Scientist: The target is a PTS EIIA type-4 domain-containing protein from Solobacterium: MIGLIITGNGKFPEGVSSAVEILSGKLEAYETVSFLLEETVDQFINRLRTAIESMKQSGNILIMADVLDSTTYREACTLAKEYAAECNIDVVAGLNVGMVLQASMARSYIHNVNDLAALAVEAGHSQIVDFDEKLPDEDIA

The starting antibody Fv, numbered sequentially along each chain, is: VH: QVQLVQSGAEVKKPGASVKVSCKAFGYTKDFYYIHWVRQAPGQGLEWVGWILIKFDITNYAQKFQGRVTMTRDTSISTAYMELSRLRSDDTAVYYCARQPLPTFYLDIWGQGTMVTVSS VL: DIQMTQSPSSVSASVGDRVTIACRASESVFMFLNWYQQRPGKAPQLLIYAAFIRASGVPSRFSGSGSGTDFTLTINSLQPEDFATYYCQQNGGPTVTFGGGTKLEIK

Structure prediction before any mutation:
Amino acid sequence: MIGLIITGNGKFPEGVSSAVEILSGKLEAYETVSFLLEETVDQFINRLRTAIESMKQSGNILIMADVLDSTTYREACTLAKEYAAECNIDVVAGLNVGMVLQASMARSYIHNVNDLAALAVEAGHSQIVDFDEKLPDEDIA
Amino acid sequence: QVQLVQSGAEVKKPGASVKVSCKAFGYTKDFYYIHWVRQAPGQGLEWVGWILIKFDITNYAQKFQGRVTMTRDTSISTAYMELSRLRSDDTAVYYCARQPLPTFYLDIWGQGTMVTVSS
Amino acid sequence: DIQMTQSPSSVSASVGDRVTIACRASESVFMFLNWYQQRPGKAPQLLIYAAFIRASGVPSRFSGSGSGTDFTLTINSLQPEDFATYYCQQNGGPTVTFGGGTKLEIK
Repeated sequence: MIGLIITGNGKFPEGVSSAVEILSGKLEAYETVSFLLEETVDQFINRLRTAIESMKQSGNILIMADVLDSTTYREACTLAKEYAAECNIDVVAGLNVGMVLQASMARSYIHNVNDLAALAVEAGHSQIVDFDEKLPDEDIA
Repeated sequence: QVQLVQSGAEVKKPGASVKVSCKAFGYTKDFYYIHWVRQAPGQGLEWVGWILIKFDITNYAQKFQGRVTMTRDTSISTAYMELSRLRSDDTAVYYCARQPLPTFYLDIWGQGTMVTVSS
Repeated sequence: DIQMTQSPSSVSASVGDRVTIACRASESVFMFLNWYQQRPGKAPQLLIYAAFIRASGVPSRFSGSGSGTDFTLTINSLQPEDFATYYCQQNGGPTVTFGGGTKLEIK
């Protein structure tokens, strides 16, 4: 089973995970790693490394980050490269709840982390809408 | 407007196979599932399986394992369900239905294809 | 596989009545419970998803409730066009299960 790591600034990972738990229940092979205001970057990196170490036996980990090009995303990408000889790690950013829900379901039949990442990105995009964009299509049958 | 259009009715003898097609119109992305659901005359809905179009990954109900094959041709936006070794109790309307990402429901249904198995 | 049990299997009611249909799962499906309406001779149509969310265009007289294993569909102020069969469906795992259906007949 592909491991999931939710990372982000502040309590973002816990908040996303709280919503996911209400909608789908608790998830296996699933960790959160927050970058807290009072932490150094090295402290964050160590906790992210610990989460990777706890899951690397699966051979595949998807790291799902809050903000593109922030410290959380960039350090996740650096660690993914560092661990490349030990497991396949992919990183996505711009996380929303829909990405996590779809990835957590699809892990039961998708075993390639890059395919799971692509699926998650598509799911995330489909959940980003403006009210005016959705109104007419759903009322026409 | 998204629409699923299925192939026409089929009459088959026991032991034959049938292949039903489901063509998607108005939706060109390939990140979705096509489910197949059948309904015998006067009976309820019975899930046969799904295919995840992008990755050609299938999952079949246990009852149909070994007799059903679901495929797709993304170049023409078409999914297929083939059921082999047909029996009289396979007589049913066979529906295709779409599950878009990241939903967990079937939002668009085809019109159904009647498959009649009789000697 | 998760079994879905619907009750009643059929119900007769008059226009204006309130009708409640029950659906029970053999194990928790959380909020991954959907309701479909099938009018005679037609394909099913999505009615309710995530246990309680109405699909677009569905009248407010339809409501869903419940979570986990016990779910209900309620139709307030029944209309002639509501003559149909109603199915619950779980899709919380890789497999899908429908309830046996509830046929609603207008007296």

Colleague: Every structure and outcome here reflects a computed prediction of the interface, not a lab measurement.

Scientist: What does VL Gly92Val do to target engagement?

Colleague: Probably nothing, according to the prediction. Gly92, in CDR-L3, only grazes target Met105, and valine does the same despite its added bulk. A contact appears elsewhere, between VH Ile108 and target Ile140, without evident benefit. The starting design remains our reference.

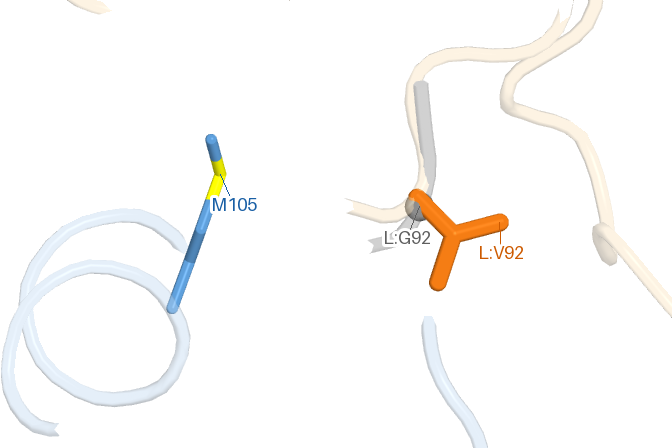
VL Gly92Val beside target Met105, with the old residue in gray, the new one in orange and the target in blue. These views use one predicted model apiece and draw its polar contacts as dashes; the text follows the consensus of the predictions, so the two can differ.

Scientist: How would you classify VL Met31Ile for affinity: enhancing, neutral or detrimental?

Colleague: Neutral, as modelled. This CDR-L1 methionine brushes target Leu23, and isoleucine settles against it more fully. The two hydrophobic side chains are compatible, but the closer contact brings no clear advantage, so Met31 stays.

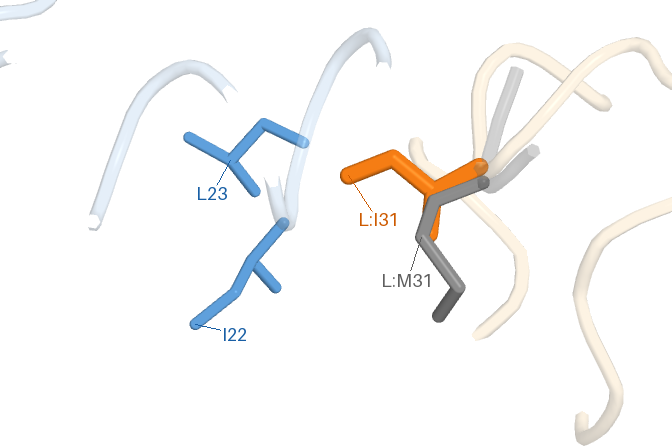
VL Met31Ile with target Ile22 and Leu23.

Scientist: Does VH Leu52Arg make the antibody bind better?

Colleague: No, it is predicted to bind far worse. Leu52, in CDR-H2, rests against target Leu119, whereas the arginine variant cannot be placed reliably on the target. There are no new contacts to interpret, but a long, charged side chain plausibly suits this hydrophobic spot poorly. The swap is dropped.

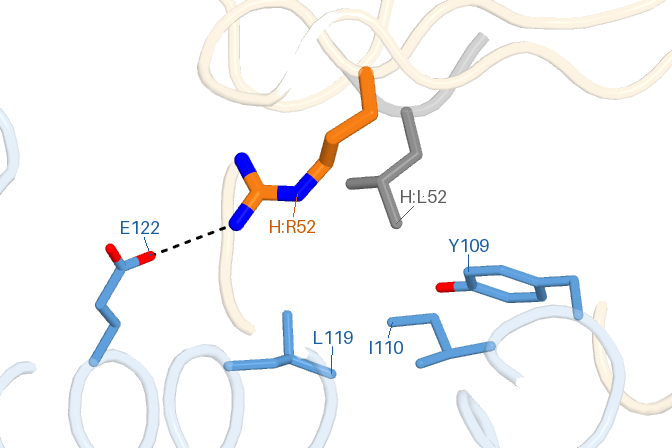
VH Leu52Arg with target Tyr109, Ile110, Leu119 and Glu122.

Scientist: Is the VH Leu52Phe variant a weaker or stronger partner?

Colleague: Stronger, the prediction suggests. Phenylalanine keeps the contact with target Leu119, and its broader nonpolar face may fill the space better. Elsewhere, VH Phe104 gains target Gln102, while VH Phe55 loses target Leu119 and VH Pro102 loses target Ala123. This variant becomes the reference.

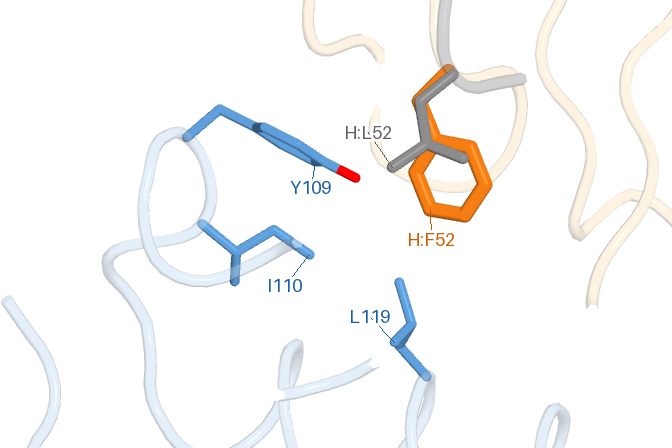
VH Leu52Phe with target Tyr109, Ile110 and Leu119.

Scientist: Quick check on VH Leu101Tyr, VH Thr103Ile and VL Gly93Arg together: gain, loss or wash?

Colleague: A predicted loss. In CDR-H3, Tyr101 keeps leucine's contacts with target Gln102, Leu119, Glu122 and Ala123, and adds a hydrogen bond to the Leu119 backbone. VH Thr103 and VL Gly93 skim target Gln102 and Met105 respectively, but neither replacement holds a contact.

The pose also shifts. VH Phe52 gains target Tyr109, and VH Pro102 trades target Gln127 for Gln102. VH Lys29 loses its salt bridge to target Glu122, and VH Phe104 leaves target Leu101. No single swap can be blamed, and none is kept.

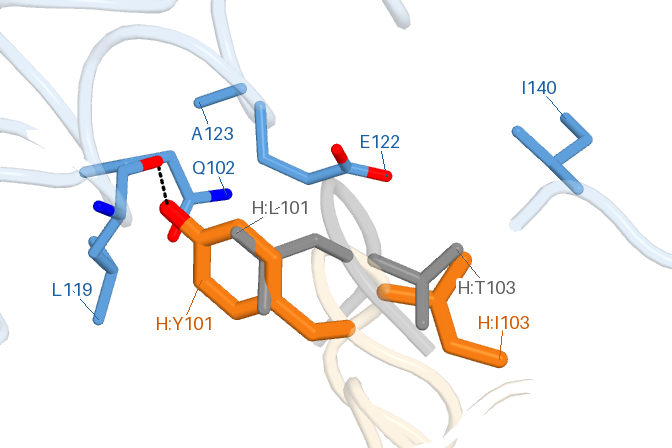
VH Leu101Tyr and Thr103Ile with target Gln102, Leu119, Glu122 and Ala123.

Scientist: What do you expect VH Lys29Ser to do to engagement?

Colleague: I expect essentially no change. Lys29, in CDR-H1, forms that salt bridge with target Glu122, which the short, neutral serine hardly reaches. A salt bridge can be worth little when water competes for both charges, and that may apply here. The reference keeps lysine.

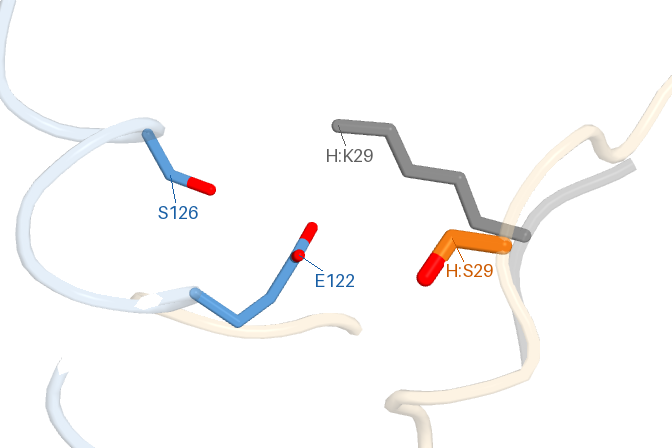
VH Lys29Ser with target Glu122 and Ser126.

Scientist: Is VH Phe55Tyr enhancing, neutral or detrimental?

Colleague: Strongly detrimental to predicted affinity. In CDR-H2, either ring lies against target Ile110 and Asp115, and tyrosine adds a hydrogen bond to the Asp115 backbone. Target Ala123 also switches partners, from VH Leu101 to VH Pro102. These contacts don't explain so large a drop, though stripping water from the hydroxyl might cost more than its bond repays. Phe55 stays.

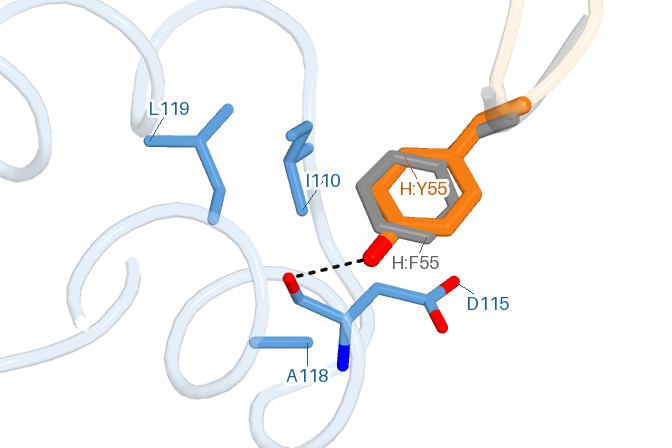
VH Phe55Tyr with target Ile110, Asp115, Ala118 and Leu119.

Scientist: Does VH Phe31Trp improve binding?

Colleague: Yes, predicted binding goes up. Both side chains reach from CDR-H1 to target Ala118, Leu119 and Glu122. Since the partners are unchanged, my inference is that the larger indole ring covers this stretch of helix more completely. Trp31 joins Phe52 in the reference VH.

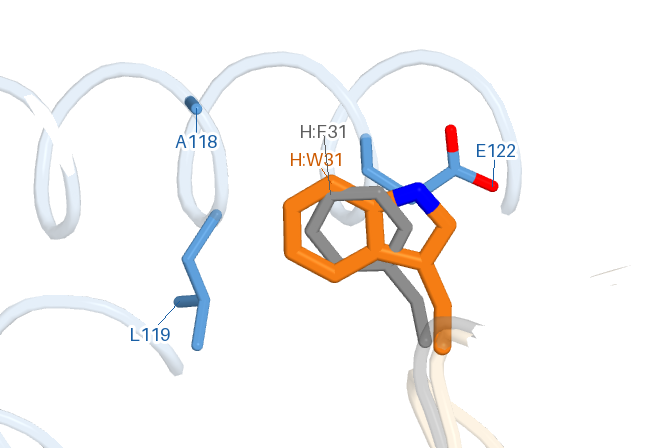
VH Phe31Trp with target Ala118, Leu119 and Glu122.

Scientist: Does VL Phe32Arg make a weaker or stronger partner?

Colleague: Weaker, as modelled. Phe32, in CDR-L1, sits against target Ser24 and Met105. Arginine only brushes target Leu23 and Ser24, and the Met105 contact is gone. Methionine pairs well with aromatic rings, and a flexible, charged side chain is probably a poor substitute. The reference keeps Phe32.

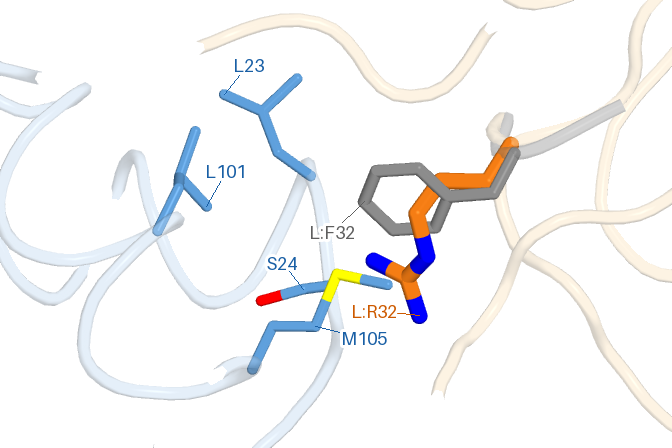
VL Phe32Arg with target Leu23, Ser24, Leu101 and Met105.

Scientist: And VL Phe30Tyr: gain, loss or wash?

Colleague: A wash in the prediction. Either ring at this CDR-L1 position lies across target Leu23, Ser24 and Gly25, where a helix gives way to a loop. The extra hydroxyl seems tolerated here, unlike at VH position 55, but it finds no new partner. The reference is unchanged.

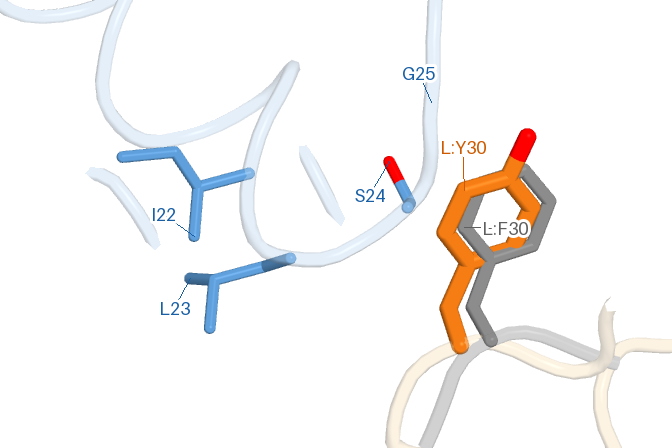
VL Phe30Tyr with target Ile22, Leu23, Ser24 and Gly25.

Scientist: With VH Trp31 now in place, how does VH Lys29Ser affect engagement?

Colleague: Again, little or no change is predicted. The salt bridge to target Glu122 disappears, and this time serine has no consistent contact with the target. The charge pair looks dispensable in both backgrounds, but removing it offers no advantage on its own, so the reference stands.

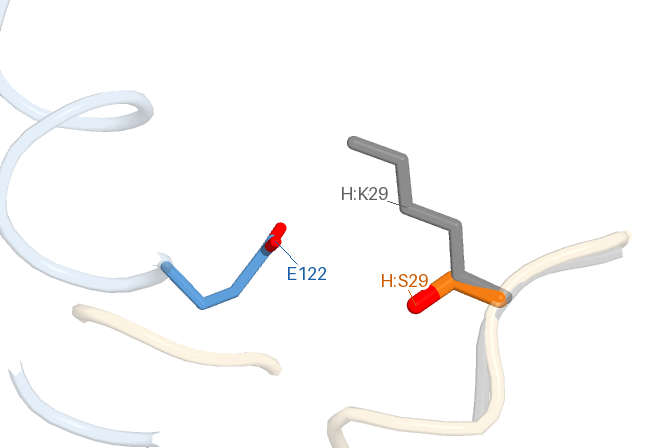
VH Lys29Ser with target Glu122.

Scientist: How would you classify the effect of VH Phe52Trp on affinity?

Colleague: Severely detrimental, by the prediction. Phenylalanine contacts target Leu119, while the tryptophan variant has no dependable binding pose. Leucine is accommodated here, phenylalanine does better, and arginine and tryptophan both do far worse. That suggests a hydrophobic site with limited room, and Phe52 stays.

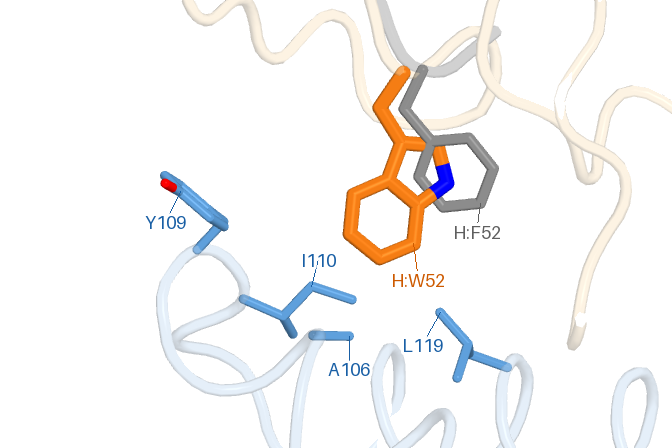
VH Phe52Trp with target Ala106, Tyr109, Ile110 and Leu119.

Scientist: Do VH Leu101Lys, VH Phe104Val and VL Pro94Asn together improve binding?

Colleague: No, predicted binding is much worse. In the reference, VH Leu101 nestles among target Gln102, Leu119, Glu122 and Ala123. Its CDR-H3 neighbor Phe104 meets target Leu101, Gln102 and Met105, while VL Pro94 grazes target Ser108 and Tyr109. The variant's placement is too uncertain to assign contacts. Burying a charge and shrinking an aromatic side chain could both hurt, but the three effects can't be separated. All are dropped.

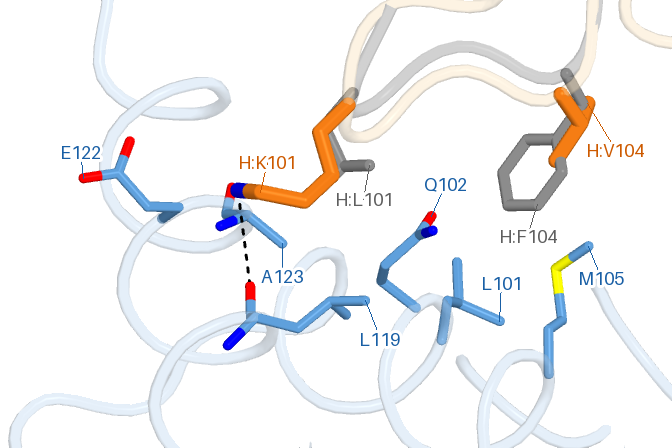
VH Leu101Lys and Phe104Val with target Leu101, Gln102, Met105, Leu119, Glu122 and Ala123.

Scientist: Is the variant with VH Phe55Asn, VH Pro102Ser and VL Phe32Leu weaker or stronger?

Colleague: Much weaker, it appears from the prediction. Asn55 gives up the ring's contacts with target Ile110 and Asp115. In CDR-H3, Pro102 rests on target Ser126 and Gln127, whereas serine touches target Gly98 and Gln127, hydrogen-bonds to the Gly98 backbone, and bonds through its own backbone to target Gln102. VL Leu32 keeps target Ser24 but exchanges Met105 for Leu23.

As the pose shifts, VH Tyr33 gains a hydrogen bond to target Gln102 and contact with Met105, and VL Met31 forms a backbone-to-backbone hydrogen bond with target Leu23. VH Trp31 loses target Ala118, and VH Phe104 loses target Gln102. The new polar bonds may fail to offset the lost aromatic packing, though no swap is isolated. None carries forward.

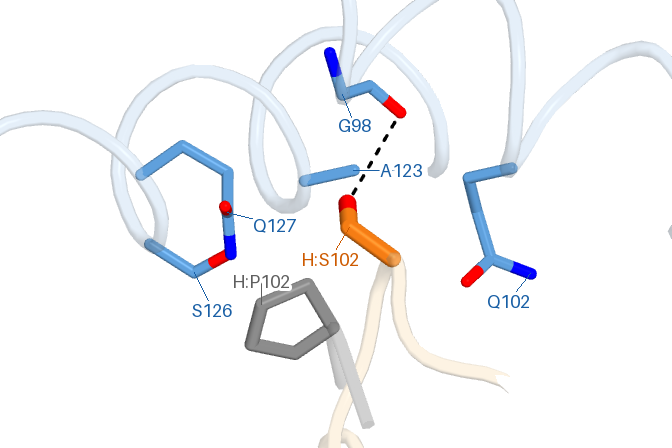
VH Pro102Ser with target Gly98, Gln102, Ala123, Ser126 and Gln127.

Scientist: Quick check on VL Pro94Thr: gain, loss or wash?

Colleague: A predicted wash. Proline, in CDR-L3, lightly touches target Ser108 and Tyr109, and threonine makes a hydrogen bond to Ser108. That bond may simply replace one with water, leaving little net benefit. Pro94 stays.

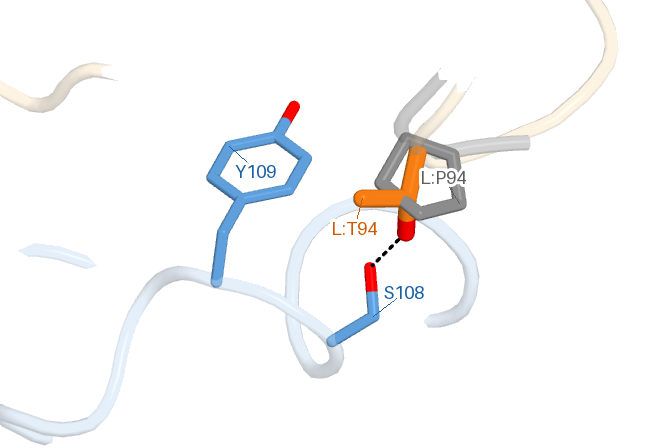
VL Pro94Thr with target Ser108 and Tyr109.

Scientist: What do VH Lys29Ser, VL Phe30Tyr and VL Gly92Lys together do to engagement?

Colleague: They probably strengthen it, going by the prediction. VH Ser29 gives up the salt bridge to target Glu122 and holds no regular contact. VL Tyr30 keeps target Leu23, Ser24 and Gly25. VL Lys92 skims target Ser24 as well as the Met105 that glycine grazes, and the pose shifts.

The first two swaps are each neutral alone, but Gly92Lys never appears by itself, so the gain could come from the lysine or from the combination. The contacts don't settle it. All three enter the reference.

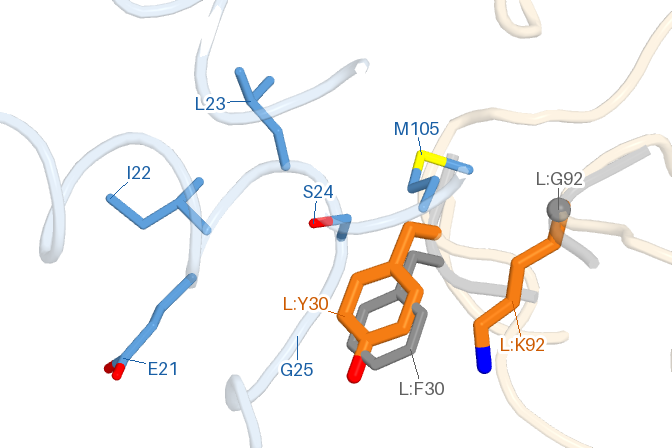
VL Phe30Tyr and Gly92Lys with target Leu23, Ser24, Gly25 and Met105.

Scientist: Which design comes out best overall?

Colleague: That one, carrying VH Lys29Ser, Phe31Trp and Leu52Phe with VL Phe30Tyr and Gly92Lys. It ranks far above the start, and its interface is predicted with confidence. Its sequence is: VH: QVQLVQSGAEVKKPGASVKVSCKAFGYTSDWYYIHWVRQAPGQGLEWVGWIFIKFDITNYAQKFQGRVTMTRDTSISTAYMELSRLRSDDTAVYYCARQPLPTFYLDIWGQGTMVTVSS VL: DIQMTQSPSSVSASVGDRVTIACRASESVYMFLNWYQQRPGKAPQLLIYAAFIRASGVPSRFSGSGSGTDFTLTINSLQPEDFATYYCQQNKGPTVTFGGGTKLEIK

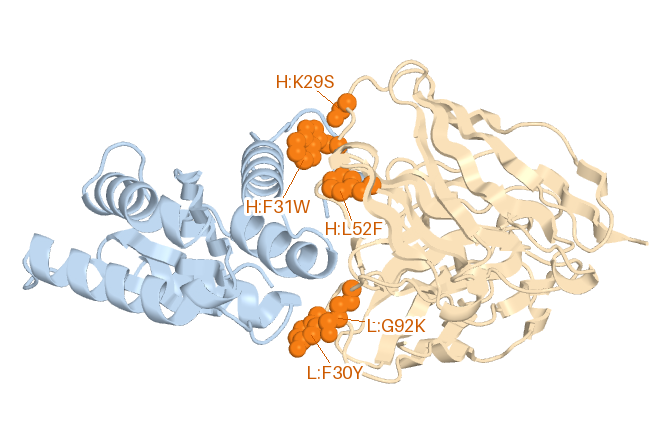
The whole final complex, with the target in pale blue, the binder in pale orange and side chains that differ from the start as orange spheres.

Scientist: So what does this target want from a binder?

Colleague: The predictions favor closely fitted nonpolar side chains, especially around target Leu119. That means a broad tryptophan at VH 31, phenylalanine at VH 52, and leucine retained at VH 101. Nearby, VH Phe55 covers target Ile110 and Asp115. VH Tyr33, Trp50 and Ile57 surround target Tyr109, with Tyr33 supplying a hydrogen bond, although no variant tests those three.

They also favor keeping VH Phe104 and VL Phe32 against target Met105, and VH Pro102 against target Ser126, though the CDR-H3 evidence comes only from combined swaps. Either phenylalanine or tyrosine serves at VL 30, over target Leu23 to Gly25. There is more latitude at VH 29 and VL 31, 92 and 94.

The predictions argue against arginine or tryptophan at VH 52, tyrosine at VH 55, and arginine at VL 32. They also give little reason to chase hydrogen bonds, since no variant that adds one outranks its reference.